# A Helical Minibinder and Its Interface with a Rhodococcus Protein

Our target was the SMP-30/Gluconolactonase/LRE-like region domain-containing protein of Rhodococcus hoagii, or possibly one domain of it: MLTTHNLGTPGLTRIPADRPGSPERVRSDLGTVDGVATDGDRVYLTTSFDPVSELKILSASDLRGPVRAIPLPGIGPLNVADDLTVGPDGAVYLAYNVAGKVLRVDPVAGTSCEIASGLMLTSAVKFGAGPGWDSRALYAVGFDGAVRKLTPPVG

We began with this 94-residue minibinder: SELGRVFELAGRSAREPSPELVRAIDRIADREDQGELPALLAYFYIRFRLPPEKLVASARDHLDDDERVLGAAFALRIQGRHDEAEELERRARQ

The site lay mostly on target loops rich in nonpolar side chains. Binder helix 1 rested against target Phe49 and Pro77, helix 3 crossed Phe49, Val98 and Phe143, and helix 5 covered Met120, Leu121 and Asp144. All structures here were computed, so take every effect on binding as a prediction.

Each variant was compared with the parent sequence, meaning the best design up to that point, and its edits were carried forward only if it improved on that parent.

## Helix 5 and the end of helix 1

Let us start with binder Phe74 to Ile. In helix 5, the phenylalanine ring had leaned on target Leu121 and Asp144. Predicted affinity rose sharply, and this variant became the parent sequence. Isoleucine kept the contact with Asp144 and met Phe143 in place of Leu121. A compact, branched side chain probably fitted between these loops more easily than a broad ring.

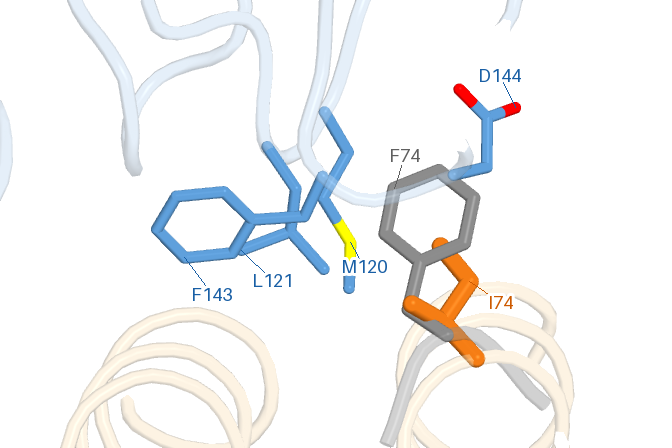
Binder Phe74 to Ile, with the old side chain gray, the new one orange, and target Met120, Leu121, Phe143 and Asp144 blue. Here and below, any dashes link polar atoms that lie close in one sampled model; only those that persist from model to model count as bonds in the text.

In binder helix 1 came Gly11 to Ser, where glycine had grazed target Asn6, Leu7, Gly8, Pro10 and Thr32. The edit was predicted to be tolerated, with no real gain. Serine still brushed Leu7, Gly8 and Pro10, suggesting room for a small side chain but little use for its hydroxyl.

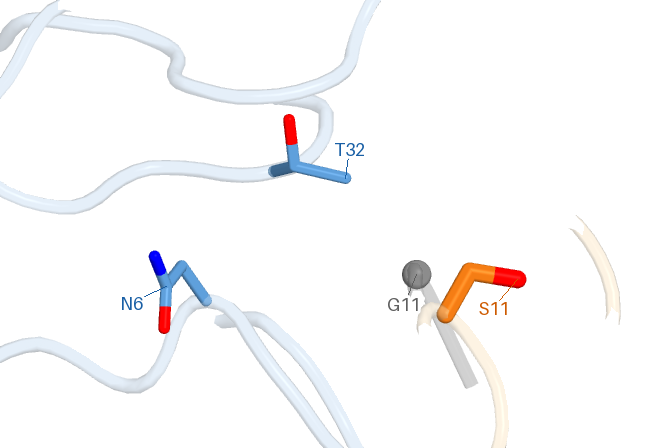
Binder Gly11 to Ser, with target Asn6 and Thr32.

## Position 39, helix 1 and the adjoining loop

Now consider Ala39 to Ser in binder helix 3. The alanine methyl had nestled against target Val98 and Met120. This variant was far less likely to bind, by the model. It could not be placed reliably on the target, so we had no new contacts to inspect. Burying a hydroxyl among nonpolar groups, without a hydrogen-bond partner, may have been the cost.

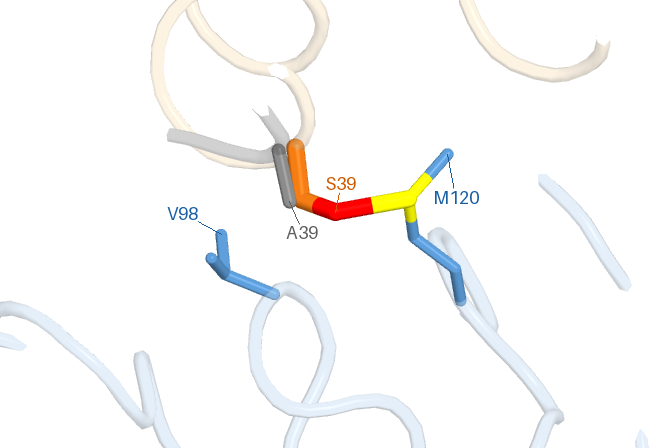
Binder Ala39 to Ser, with target Val98 and Met120.

Arg15 to Val changed a binder loop residue that had no lasting contact with the target. Predicted binding stayed about level. Valine made no regular contact either, which probably explains why losing the charge mattered so little.

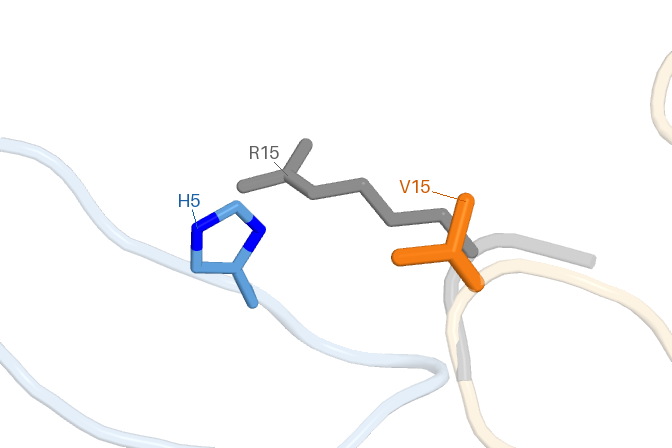
Binder Arg15 to Val, with target His5.

Back in binder helix 1, Phe7 to Tyr added a hydroxyl to a ring that lay against target Pro77. Predicted affinity fell steeply. The binder adopted a different pose, with tyrosine against target Leu7 and Phe49. Perhaps the longer, more polar side chain could not be accommodated beside the proline.

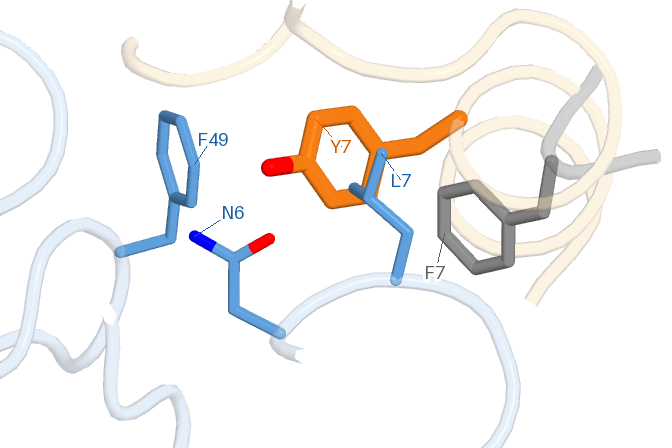
Binder Phe7 to Tyr, with the old binder laid onto the new pose beside target Asn6, Leu7 and Phe49.

The next variant made binder Ala39 to Met, replacing the methyl that touched target Val98 and Met120. It was computed to be strongly unfavorable. Methionine contacted Met120 and Leu121, while binder Glu67 lost Met120. Binder Ile74 gained target Leu121 and binder Ile78 gained Phe143, but the added bulk seems to have disturbed a close fit that these contacts could not replace.

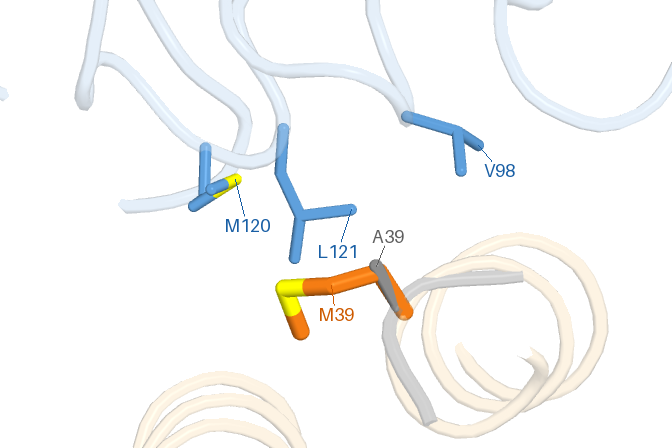
Binder Ala39 to Met, with target Val98, Met120 and Leu121.

With Arg12 to Thr, we came to a residue of binder helix 1 that only skimmed target Gly8. The edit was computed to be roughly neutral. Threonine skimmed the same glycine, so this side chain was probably peripheral. Elsewhere, binder Ile78 picked up target Phe143 and binder Ala39 let go of Val98.

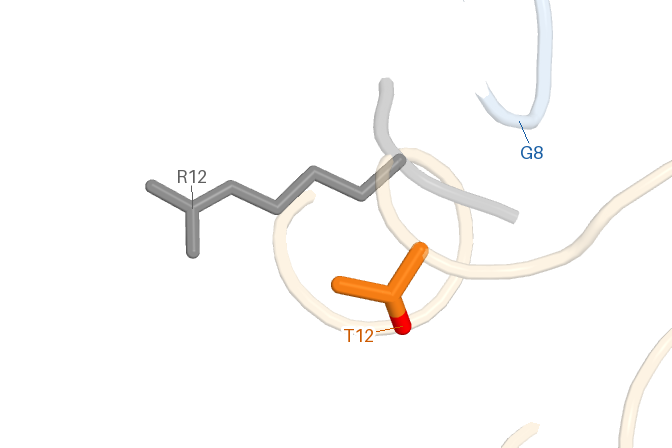
Binder Arg12 to Thr, with target Gly8.

## Around target Gly8, Phe49 and Met120

Two binder edits then came together, Ala14 to Gly in the loop and Leu70 to Arg in helix 5. Alanine had lightly touched target Leu7, and leucine had rested on Met120. Predicted binding was stronger, and both edits entered the parent sequence. Gly14 formed a hydrogen bond with target Gly8, backbone to backbone, Arg70 stayed on Met120, and binder Ile78 gained Phe143. Glycine may have eased the loop into position, while arginine's long hydrocarbon stem could stand in for leucine. Neither edit was tested alone, so we could not assign the credit.

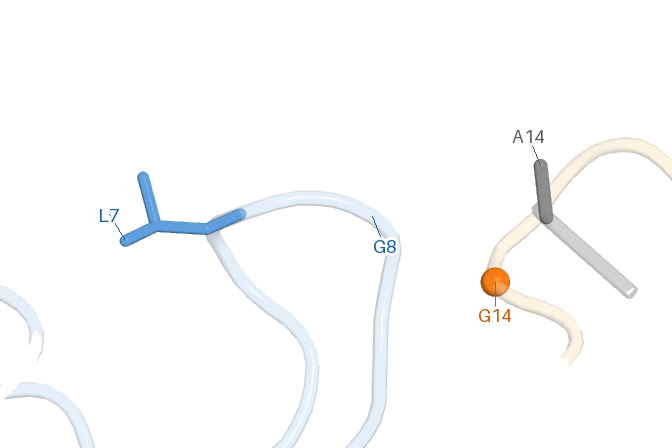
Binder Ala14 to Gly, with target Leu7 and Gly8.

In binder helix 3, Phe44 to Leu removed a ring that pressed against target Phe49. The edit was predicted to be advantageous and was carried forward. Leucine made only glancing contact with Phe49, so the contacts alone did not explain the gain. Relief of crowding is one possibility.

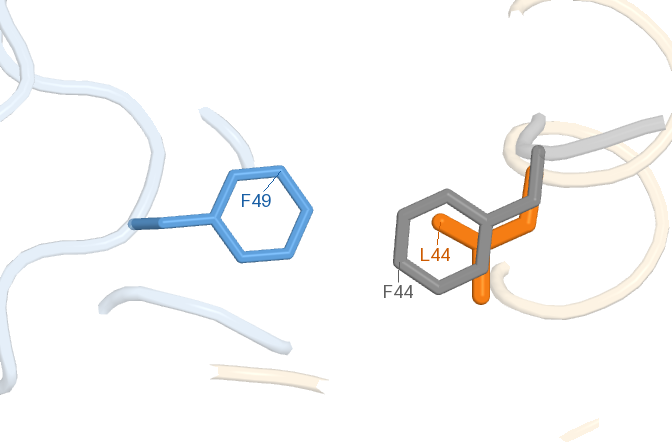
Binder Phe44 to Leu, with target Phe49.

What about binder Arg70 to Tyr, where arginine lay along target Met120? Predicted binding was much weaker. Tyrosine also contacted Met120, but binder Leu40 came away from target Phe49. A rigid ring may have shifted the binder in a way that the more flexible leucine and arginine had not.

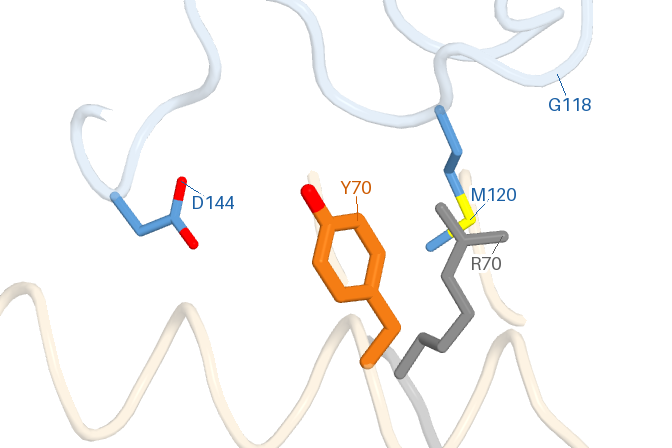
Binder Arg70 to Tyr, with target Gly118, Met120 and Asp144.

## Along helix 3

Binder Ile46 to Val trimmed one carbon from a side chain that sat on target Phe143. Predicted affinity hardly moved, and the parent sequence kept isoleucine. Valine still reached Phe143, so either branched, nonpolar residue apparently served.

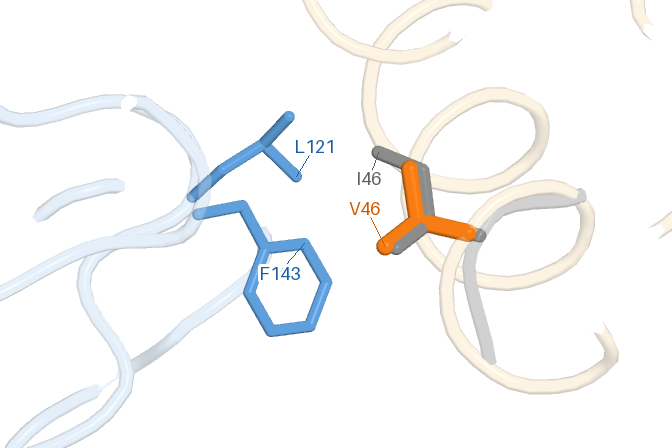
Binder Ile46 to Val, with target Leu121 and Phe143.

Binder Ala39 to Met then came up in the current parent sequence, where alanine touched target Met120. The variant was less likely to bind, by the model. As before, methionine spread onto Met120 and Leu121, and binder Glu67 lost Met120. Seeing this in both backgrounds supported the idea of limited space at position 39.

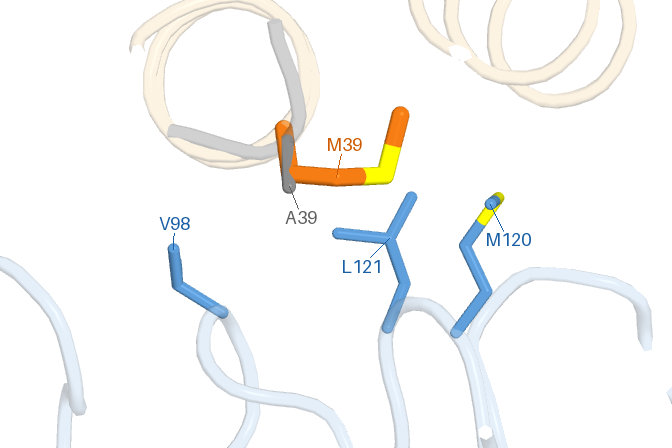
Binder Ala39 to Met, shown among target Val98, Met120 and Leu121.

Another variant paired binder Leu37 to Ser with Ala42 to Glu. Leucine had just reached target Leu78, and alanine had sat against Leu121. The pair was predicted to be severely damaging. Ser37 had no persistent target contact, and Glu42 only brushed Met120 and Leu121. Binder Ala39 and Leu40 lost Met120 and Phe49, respectively, and binder Arg70 came near the like charge of target Arg148. A carboxylate facing a nonpolar patch was a plausible cause, although the serine may have contributed.

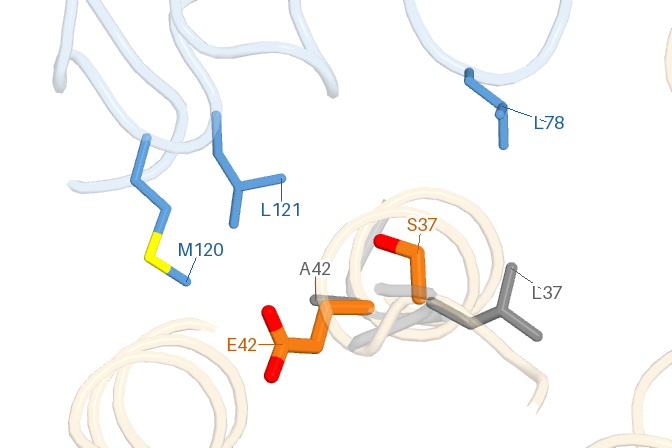
Binder Leu37 to Ser and Ala42 to Glu, with target Leu78, Met120 and Leu121.

## Across helices 1, 3 and 5

Gly11 to Phe put a ring into binder helix 1, where glycine now grazed target Pro10, Thr32 and Phe49. Predicted affinity fell. The ring settled against Leu7, Thr32 and Phe49, and binder Phe48 also reached Leu7. New hydrogen bonds linked binder Arg47 to target Asn6 and binder Arg70 to the Gly118 backbone. However, binder Ala10 and Leu40 lost Phe49, and Ile74 lost Phe143. Unlike serine, the ring apparently made its contacts at the expense of more useful packing.

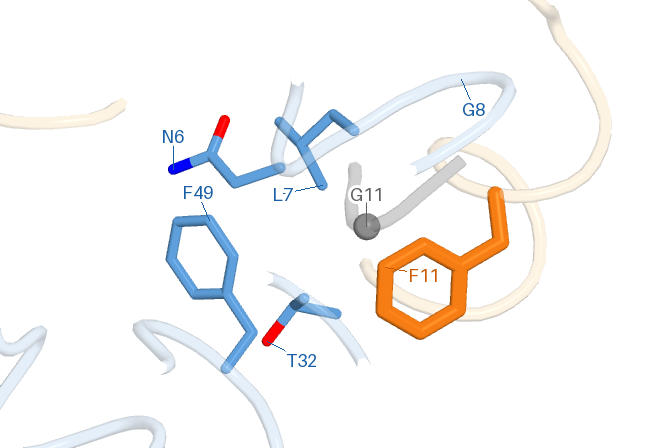
Binder Gly11 to Phe, with the old binder laid onto the new pose beside target Asn6, Leu7, Gly8, Thr32 and Phe49.

Binder Ala39 to Tyr and Glu67 to Ile, in helices 3 and 5, together replaced residues that both touched target Met120. This combination was computed to be highly unfavorable. Ile67 held on to Met120, while Tyr39 merely skirted Val98 and Leu121. Excess bulk at position 39 would fit the methionine variants, but the two edits were not separated.

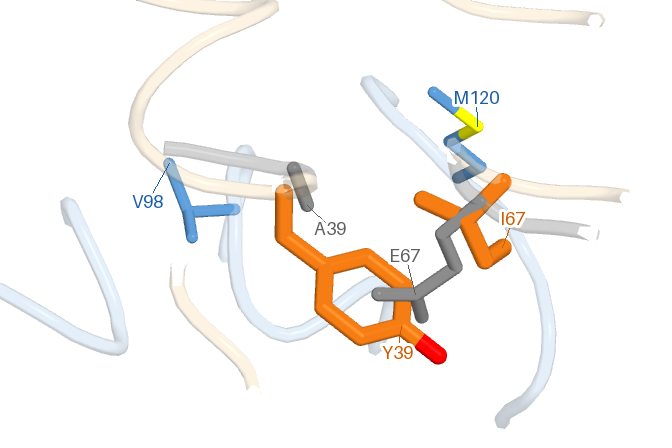
Binder Ala39 to Tyr and Glu67 to Ile, with target Val98 and Met120.

Now take binder Phe7 to Ala in helix 1 with Ile78 to Ala in helix 5. The ring had covered target Phe49 and Pro77, and isoleucine had met Phe143. Predicted affinity rose, and the variant became the parent sequence. Ala7 retained Pro77, while Ala78 scarcely reached Phe143. Binder Leu3 gained target Pro77 and Leu78, and binder Arg70 hydrogen-bonded to the Gly118 backbone. Smaller side chains may have let the helices seat more closely, though neither edit could be credited alone.

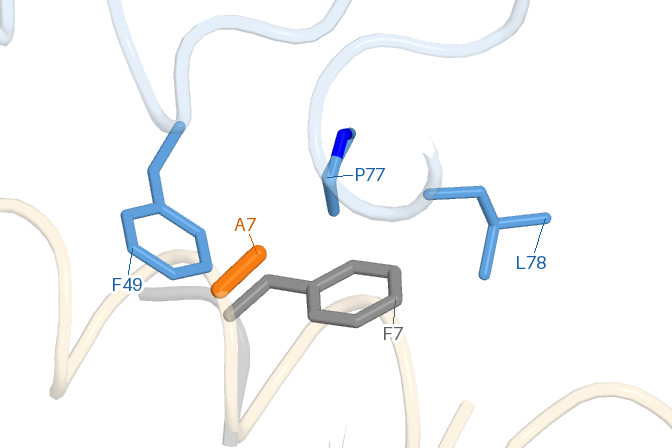
Binder Phe7 to Ala, with target Phe49, Pro77 and Leu78.

In binder helix 3, Tyr43 to Phe took the hydroxyl off a ring surrounded by target Phe49, Val80, Asn97, Val98 and Phe143. Predicted binding was essentially unchanged, and tyrosine stayed. Phenylalanine touched the same residues, suggesting that the ring did most of the work.

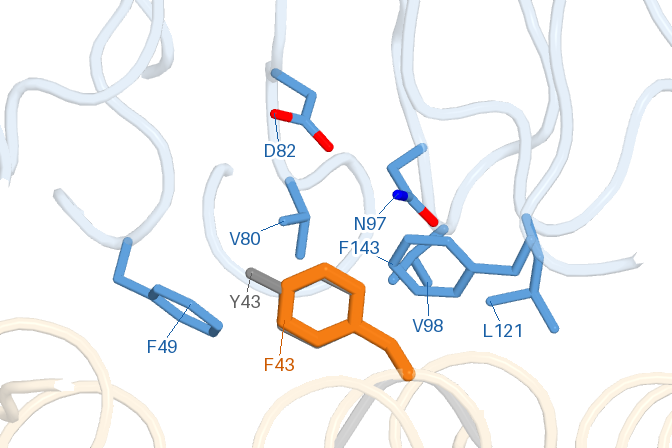
Binder Tyr43 to Phe, with target Phe49, Val80, Asp82, Asn97, Val98, Leu121 and Phe143.

## The interface as a whole

The best design overall carried Phe7 to Ala, Ala14 to Gly, Phe44 to Leu, Leu70 to Arg, Phe74 to Ile and Ile78 to Ala. Its predicted binding was far stronger than that of the starting design, and its interface was modeled with confidence.

Its sequence was: SELGRVAELAGRSGREPSPELVRAIDRIADREDQGELPALLAYLYIRFRLPPEKLVASARDHLDDDERVRGAAIALRAQGRHDEAEELERRARQ

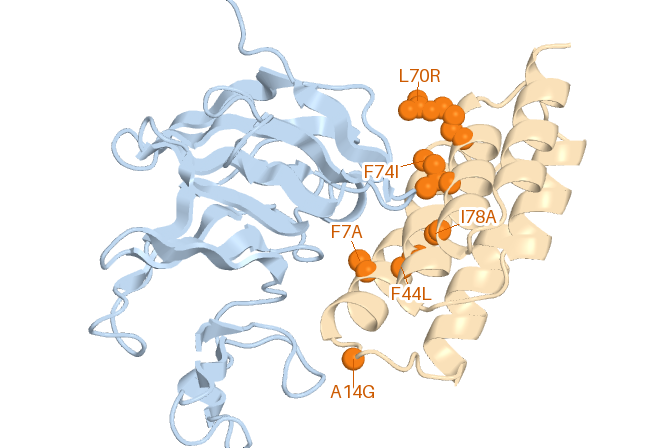
The final complex, with the target pale blue, the binder pale orange, and side chains that differ from the start as orange spheres.

So what does this target want from a binder? The predictions favor a largely nonpolar face on helix 3, built around an aromatic ring at position 43, either tyrosine or phenylalanine. Beside it, binder Leu40 covers target Phe49 and Val98, and isoleucine or valine at 46 meets Phe143. Binder position 39 is best kept small and nonpolar, with alanine against Val98 and Met120.

On helix 5, they favor isoleucine at 74, among target Met120, Leu121, Phe143 and Asp144, and a flexible arginine at 70 that can lie on Met120 and reach the Gly118 backbone. Binder Glu67 and Arg77 flank these on Met120 and Asp144. On helix 1, the favored arrangement has alanines at 7 and 10 against target Pro77 and Phe49, with binder Leu3 on Pro77 and Leu78.

The predictions argue against bulk or polarity at binder position 39, tyrosine at 7 or 70, phenylalanine at 11, 44 or 74, and, less certainly, a negative charge at 42. Around the central ring, they generally favor a close fit from modest side chains over extra contacts from large ones.